# Designing a minibinder against a CopC family protein

The target is a copper resistance CopC family protein from Rhodobacterales.

Target sequence: MLKPLRRRTALLALAFCLAVPAFAHSKKEASSPADGATLSAAPEVITLTFDKPTTVTSIRLTGSDGTDHEVERRSPLTPATTFEATPAAIPAGSYIIEWRGLAEDGHPLQGTVSFSIQ

Starting minibinder: QSIINEFMYEALVMIREGLENPDEISREEQEDDLEELQRWRERYPGDDEMSEDVYERMDSLIDIFEERLNQ

Folding the sequences together gives this model.
């Protein structure tokens, strides 16, 4: 007469509507290189800083001649306020970083950062 | 396709590429990625914002992570 064990959920009758995001949207707050910066050497790291946790889904580094340069990054998908990536060693010139992301609430955001290396 | 669909596709490609080098992903990072994939799947349950292909890729990755993390 023994019934097979079921992992009957301990129903957490929680007031789960307490997931109140204080902020519905994210935006890029800062970057390194800063937008419009002129650098004396290639950056060792690209940093994007957001006012709220954001998942960066894409980052591209393009020279003014249209050449795509490698940018190494790590996943996880966990939203964070700081995103870091490692660009390839790039020569003097003008560059654009194009980035895309998703806010915690699923809203898309994107932008660009321009900089140059002398 | 919606902007959300395009961005999600990019994220799923990124995760898939990471699985080609599984030793570079800690167990904790895999657990976090699985949790986030599940949150995304629940947040976008229909196809009014995402293509069927994106949902299939998402479900496939969830299955892979669940299998790996059950060891």
């Amino acid at each position: 007469m023994l019934k097979p064990l079921r992992r009957r959920t301990a129903l957490l009758a929680l007031a789960f509507c307490l997931a109140v995001p204080a902020f519905a949207h994210s935006k890029k707050e800062a970057s390194s290189p800063a937008d419009g910066a002129t650098l004396s050497a290639a950056p060792e790291v690209i940093t994007l800083t957001f006012d709220k946790p954001t998942t960066v889904t894409s980052i591209r580094l393009t020279g003014s001649d249209g050449t795509d340069h490698e940018v190494e990054r790590r996943s996880p998908l966990t939203p964070a306020t700081t995103f870091e990536a490692t660009p390839a060693a790039i020569p003097a010139g003008s560059y654009i970083i194009e980035w895309r992301g998703l806010a915690e609430d699923g809203h898309p955001l994107q932008g660009t950062v321009s900089f140059s290396i002398q | 396709q919606s902007i959300i669909n395009e961005f999600m596709y990019e994220a799923l490609v990124m995760i898939r590429e990471g699985l080609e080098n599984p030793d570079e992903i800690s167990r904790e990072e895999q657990e976090d990625d699985l949790e986030e994939l599940q949150r995304w799947r629940e947040r976008y349950p229909g196809d009014d914002e995402m293509s069927e292909d994106v949902y299939e890729r998402m479900d496939s990755l969830i299955d892979i992570f669940e299998e790996r993390l059950n060891q």

All structures and binding outcomes here are computed predictions, and none comes from an experiment.

## Trial 1

With F7L and W40F, the binder ranks lower than the starting design. Originally, F7 in its first helix lies against target R100, G101, L102, P108 and Q110, while W40 in its second covers target T55 and L77. Both replacements are smaller and may fill less space, but the variant cannot be placed reliably enough to tell.

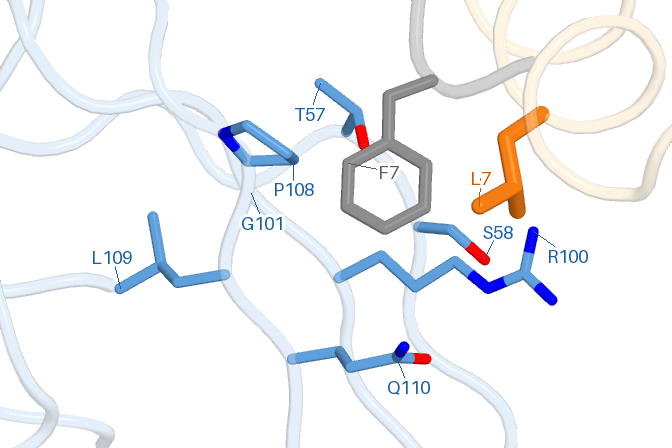
F7L near target R100, P108 and Q110, with the variant overlaid on the earlier pose (old side chain gray, new one orange, target residues blue). Dashes in these pictures mark polar contacts in a single prediction; the discussion ignores those that don't recur across predictions.

## Trial 2

A11T and E36L together reduce predicted binding. Binder A11 originally touches target T57, and E36 meets target L77 and P79. The variant's position on the target is again uncertain, so its contacts offer no explanation.

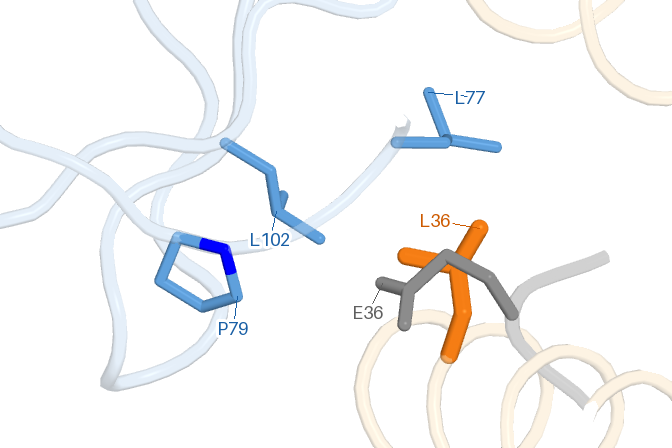
E36L beside target L77, P79 and L102.

## Trial 3

D33I and G46D improve predicted binding greatly, and this becomes the running best. In the binder's second helix, D33 hydrogen-bonded to the backbone of target L77, whereas I33 packs against that leucine. Binder M14 also reaches it, and M8 meets target L102. A nonpolar neighbor plausibly suits L77 better than a carboxylate, which is costly to strip of water. Binder loop position 46 makes no lasting contact either way, though its contribution cannot be excluded.

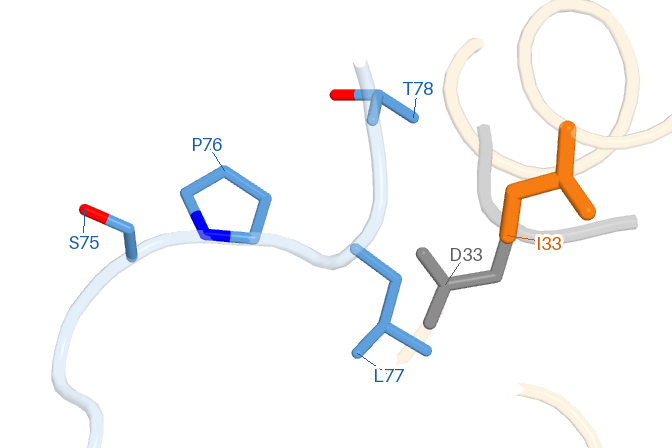
D33I beside target S75, P76, L77 and T78.

## Trial 4

The pair A11L and D32R is computed to be unfavorable. Binder L11 keeps alanine's contact with target T57 and adds L102, while R32 touches target T78 as the aspartate did. However, binder Y44 loses its packing and backbone hydrogen bond at target G106. The larger leucine may be changing how the binder sits.

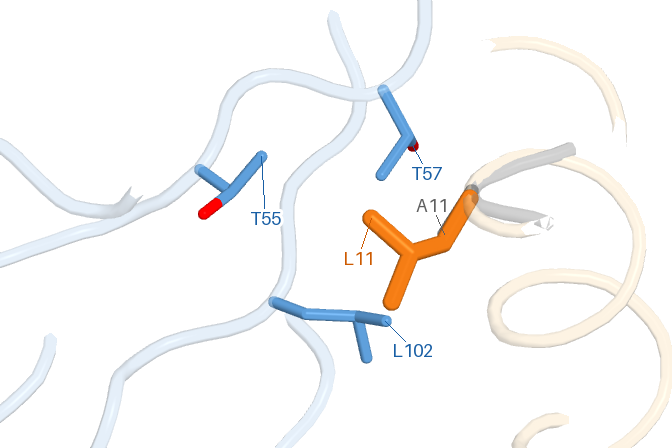
A11L among target T55, T57 and L102.

## Trial 5

The modelled interface improves with E29D and E36H, and both are carried forward. Binder D29 rests on target T78, which the longer glutamate only grazed. H36 gives up a hydrogen bond to target T55, keeps P79 and gains E104. Binder W40 now bonds to that glutamate's backbone, while R39 loses its salt bridge to it. Removing a negative charge near this acidic target loop may help, although the replacements are not tested separately.

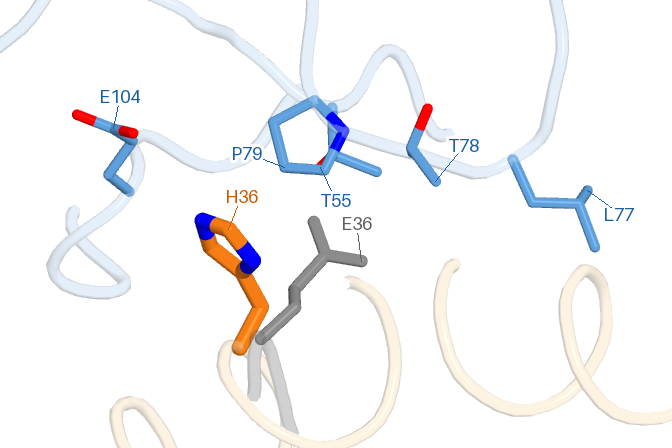
E36H with target T55, P79 and E104.

## Trial 6

Predicted binding falls sharply with A11L and R43N. Binder R43 formed a salt bridge with target D105 and lay against G106 and H107, but the short, neutral asparagine only brushes D105. L11 adds target T55 to its T57 contact, while binder D29 and I33 leave target T78 and L77. Both the lost charge pair and crowding at position 11 could contribute.

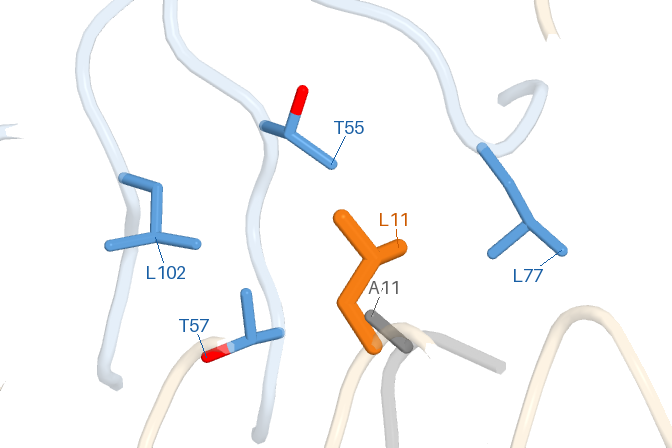
A11L near target T55, T57, L77 and L102.

## Trial 7

A variant carrying F7R and Y44R ranks below the running best. Binder R7 gains hydrogen bonds to target Q110 and the backbone of G101 and L109, but brings a positive charge close to target R100, which loses its salt bridge with binder E6. R44 abandons the tyrosine's hold on target G106. The new bonds apparently do not offset the repulsion and lost contacts.

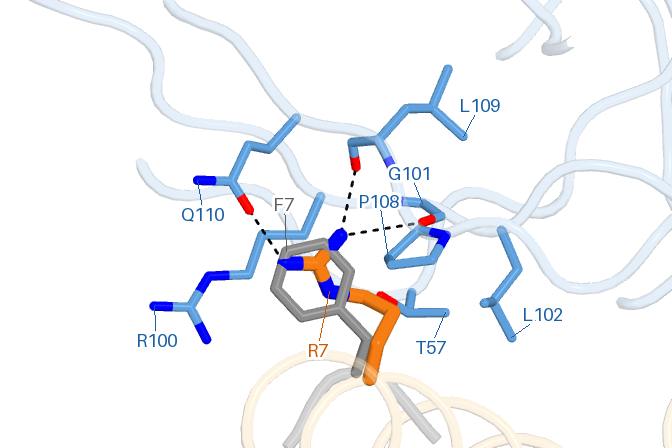
F7R among target R100, G101, L109 and Q110.

## Trial 8

I4F with F7Y makes the modelled interface deteriorate markedly. Binder F4 stays on target P108, as the isoleucine did. Y7 keeps its ring on target R100 and P108, trades L109 for L102 and hydrogen-bonds to Q110. Binder W40 loses its bond to the target A103 backbone, but these modest shifts do not readily explain so large a decline.

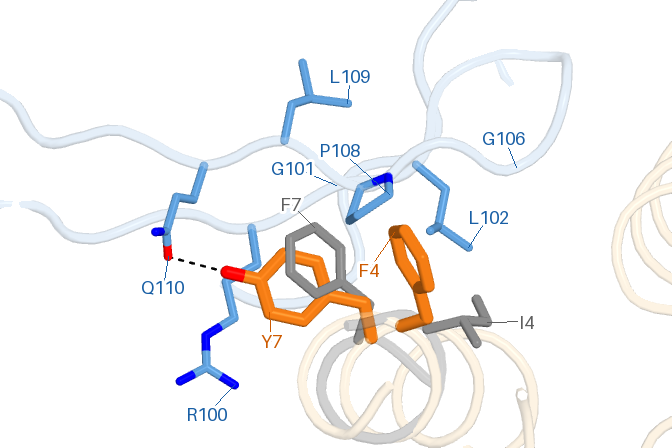
F7Y and I4F near target R100, P108 and Q110.

## Trial 9

G18I and D29F are computed to be strongly unfavorable. Binder I18 packs on target L77, which glycine hardly reached, and F29 extends from target T78 to P76. Meanwhile, binder I33 loses target L77 and W40 loses target T55. The added bulk seems to displace existing contacts.

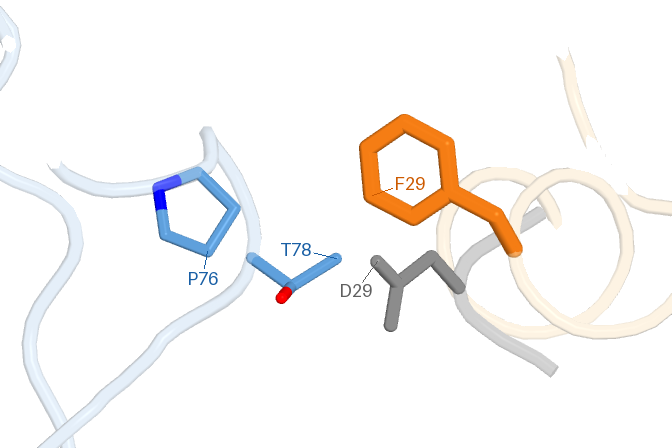
D29F against target P76 and T78.

## Trial 10

With M14N and W40I, predicted binding is reduced. Binder W40 spanned target T55, L102 and G106 and hydrogen-bonded to the backbone of A103 and E104. Isoleucine has neither that breadth nor a side-chain donor, and only skims L102 and G106. Binder N14 keeps target L77 and bonds to the T57 backbone, but loses methionine's contact with R73.

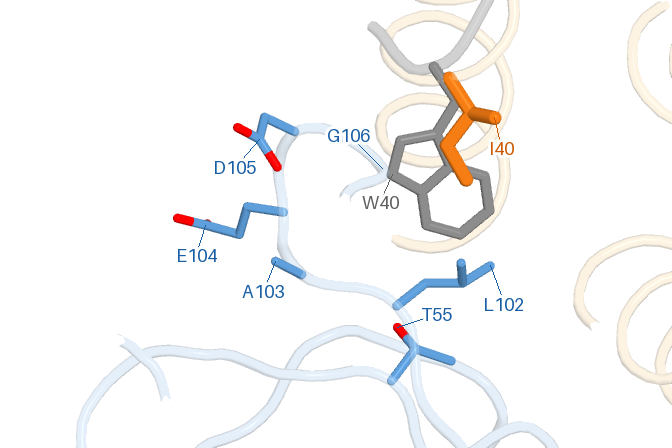
W40I beside target T55 and the stretch from L102 to G106.

## Trial 11

Combining R43N and Y44E drops the design far down the ranking. Binder N43 again loses the salt bridge to target D105, and E44 no longer packs on or bonds to target G106. The pair also makes the binder more negative near target E104 and D105, which probably adds to the cost. A restored bridge from binder R39 to target E104 does not rescue it.

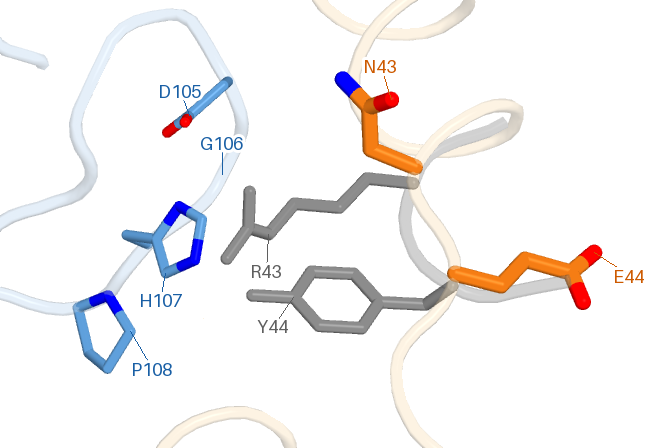
R43N and Y44E near target D105, G106 and H107.

## Trial 12

F7Y paired with W40I ranks lower. Binder Y7 again adds a hydrogen bond to target Q110, but I40 retains only target G106 from the tryptophan's broad footprint. The missing indole is the likelier cause, given that the tyrosine preserves most of the phenylalanine's packing.

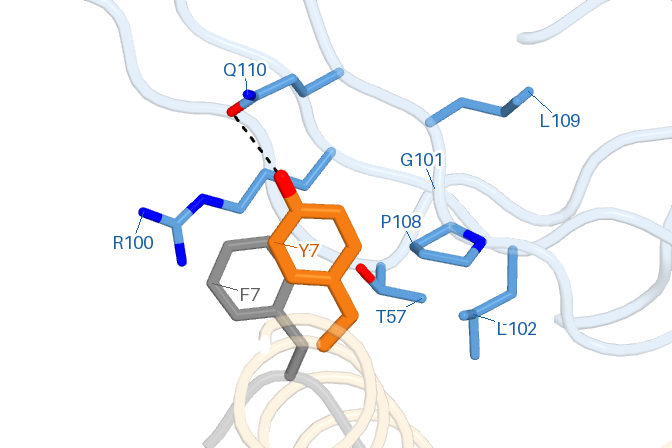
F7Y among target R100, L102, P108 and Q110.

## Trial 13

The modelled interface deteriorates substantially with I4H and D32H. Binder H4 still meets target P108, while H32 loses the aspartate's contact with target T78. A polar imidazole may suit the proline ring less well than isoleucine does, though the contacts leave the size of the effect unexplained.

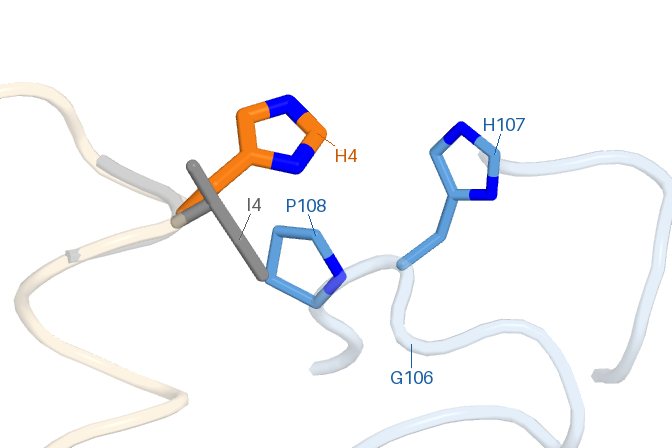
I4H near target G106, H107 and P108, with the old binder overlaid on the new pose.

## Trial 14

E10M and R39Q greatly reduce predicted binding. Binder E10 packed on and hydrogen-bonded to target T57 while forming a salt bridge with R100. Methionine cannot supply those polar interactions and scarcely reaches T57. Binder position 39 is peripheral to target E104 with either side chain, so the glutamate looks like the greater loss.

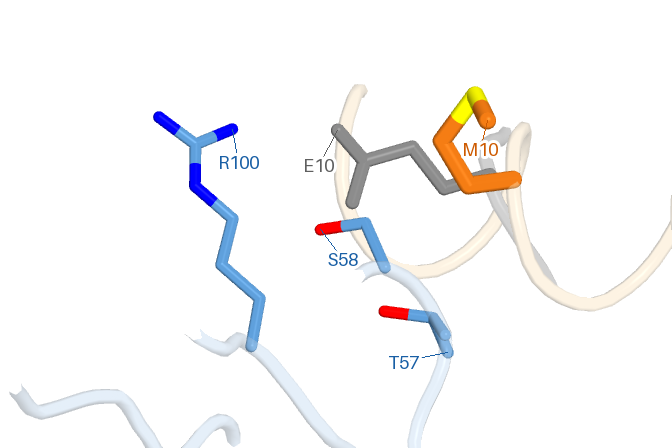
E10M near target T57, S58 and R100.

## Trial 15

The design ranks much lower with E10D and R39Y. The shorter binder D10 keeps the salt bridge to target R100 and touches T57 and S58, but loses the T57 hydrogen bond. Y39 settles against target D105, while binder W40 loses target T55 and A103. Charge alone may be insufficient at position 10, or the new ring may disturb its neighbors.

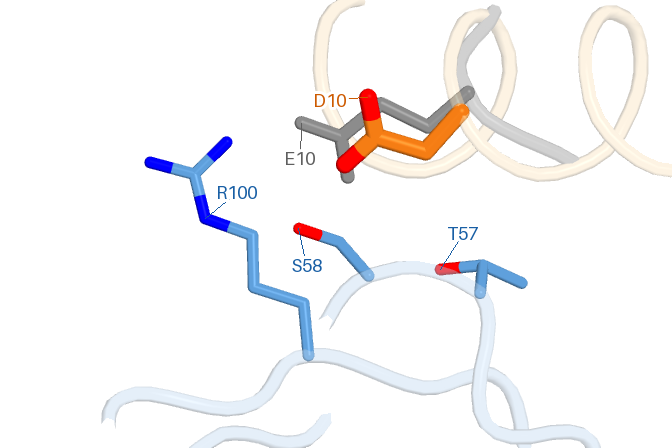
D10 from the E10D replacement, with target T57, S58 and R100.

## Trial 16

M14V and Y44I bring a large reduction in predicted binding. Binder V14 preserves methionine's contacts with target R73 and L77. I44 loses the tyrosine's packing and hydrogen bond at target G106, and binder W40 and R43 also come off that glycine. This suggests that Y44 helps seat the end of the second helix.

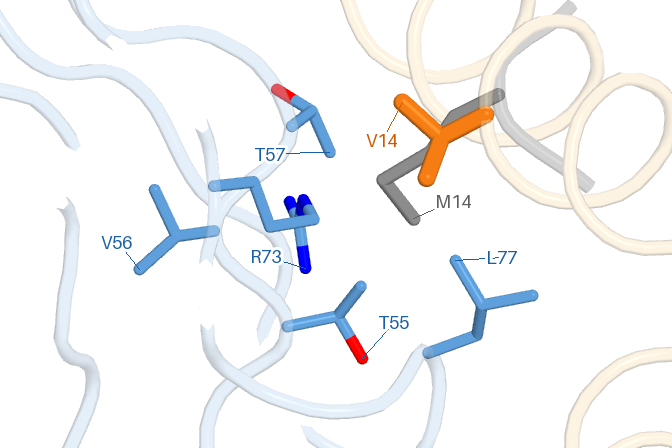
M14V near target T57, R73 and L77.

## Trial 17

With I3P and F7Y, predicted binding improves, giving a new running best. Binder P3 packs on target P108, which isoleucine only grazed, and proline is often tolerated at the start of a helix. Y7 loses target L109 but keeps R100, P108 and Q110, adding a hydrogen bond to the last. Since F7Y also appeared in two lower-ranking variants, its partner evidently matters, and the gain could come from P3 or from the combination.

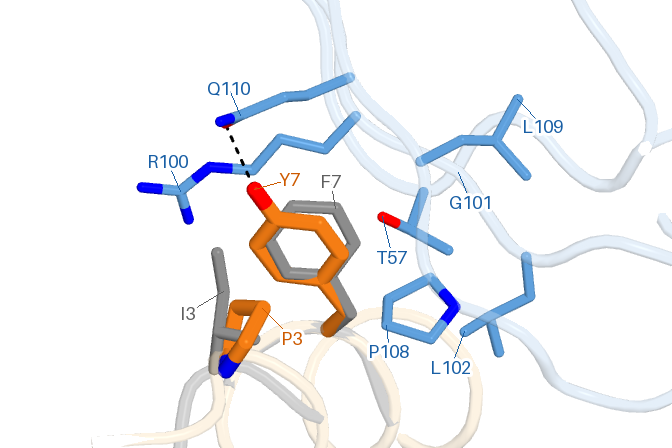
F7Y and I3P near target R100, P108 and Q110, with the old binder overlaid on the new pose.

## Trial 18

M8I together with N70A is computed to be highly unfavorable. Binder I8 still touches target L102, but P3 loses target P108 and Y7 no longer packs on target Q110. A branched side chain may fit less readily than flexible methionine. Position 70, in the binder's third helix, has no persistent target contact before or after, though an indirect effect is possible.

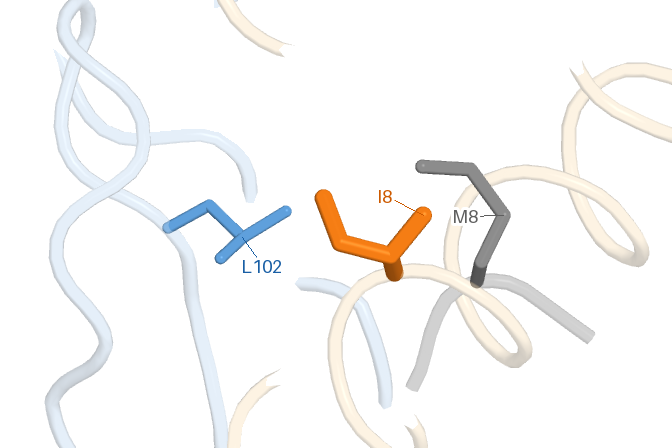
M8I beside target L102.

## Trial 19

W40I and D47S rank below the running best. Binder I40 holds only target G106, giving up T55, L102 and the backbone bonds to A103 and E104. Binder loop position 47 makes no lasting contact in either form. W40I has now fared poorly with three different partners, which points to the tryptophan's importance.

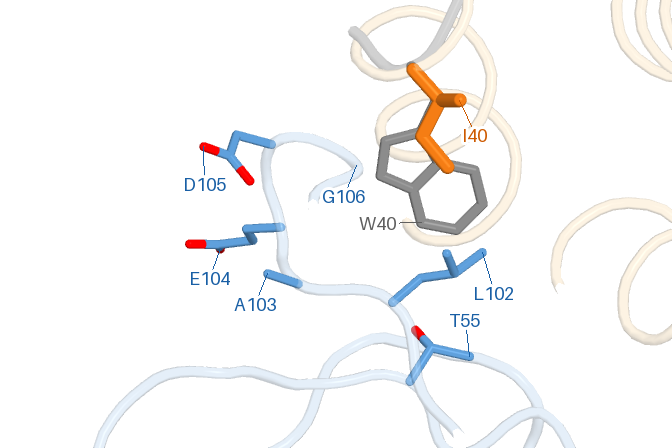
W40I near target T55, L102, A103, E104 and G106.

## What this target wants from a binder

The best design comes from trial 17 and carries I3P, F7Y, E29D, D33I, E36H and G46D. It ranks far above the start, and its interface is predicted with confidence.

Final sequence: QSPINEYMYEALVMIREGLENPDEISREDQEDILEHLQRWRERYPDDDEMSEDVYERMDSLIDIFEERLNQ

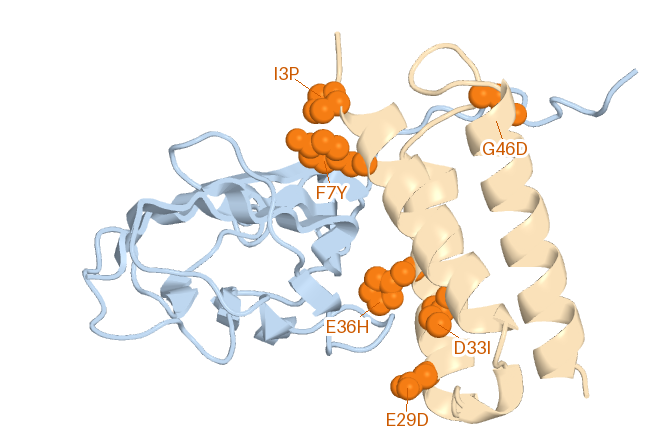
The final complex, with the target pale blue, the binder pale orange and side chains that differ from the start as orange spheres.

Along the binder's first helix, the predictions favor compact nonpolar P3 and I4 against target P108, an uncharged aromatic ring at position 7 near target R100 and Q110, and flexible M8 on target L102. Binder E6 and E10 pair with target R100, with E10 long enough to bond to target T57 as well. Position 11 appears best kept small.

At the target's L77 loop, they favor nonpolar M14 and I33 against the leucine, short aspartates at binder positions 29 and 32 beside target T78, and H36 between target P79 and E104. Farther along, binder W40 supplies broad packing and backbone hydrogen bonds, R43 complements target D105, and Y44 holds target G106.

The predictions argue against shrinking binder W40, replacing E10, R43 or Y44, bringing positive charge close to target R100, or adding bulk at binder positions 11, 18 and 29. Because every trial changes two residues, each of these preferences remains an inference.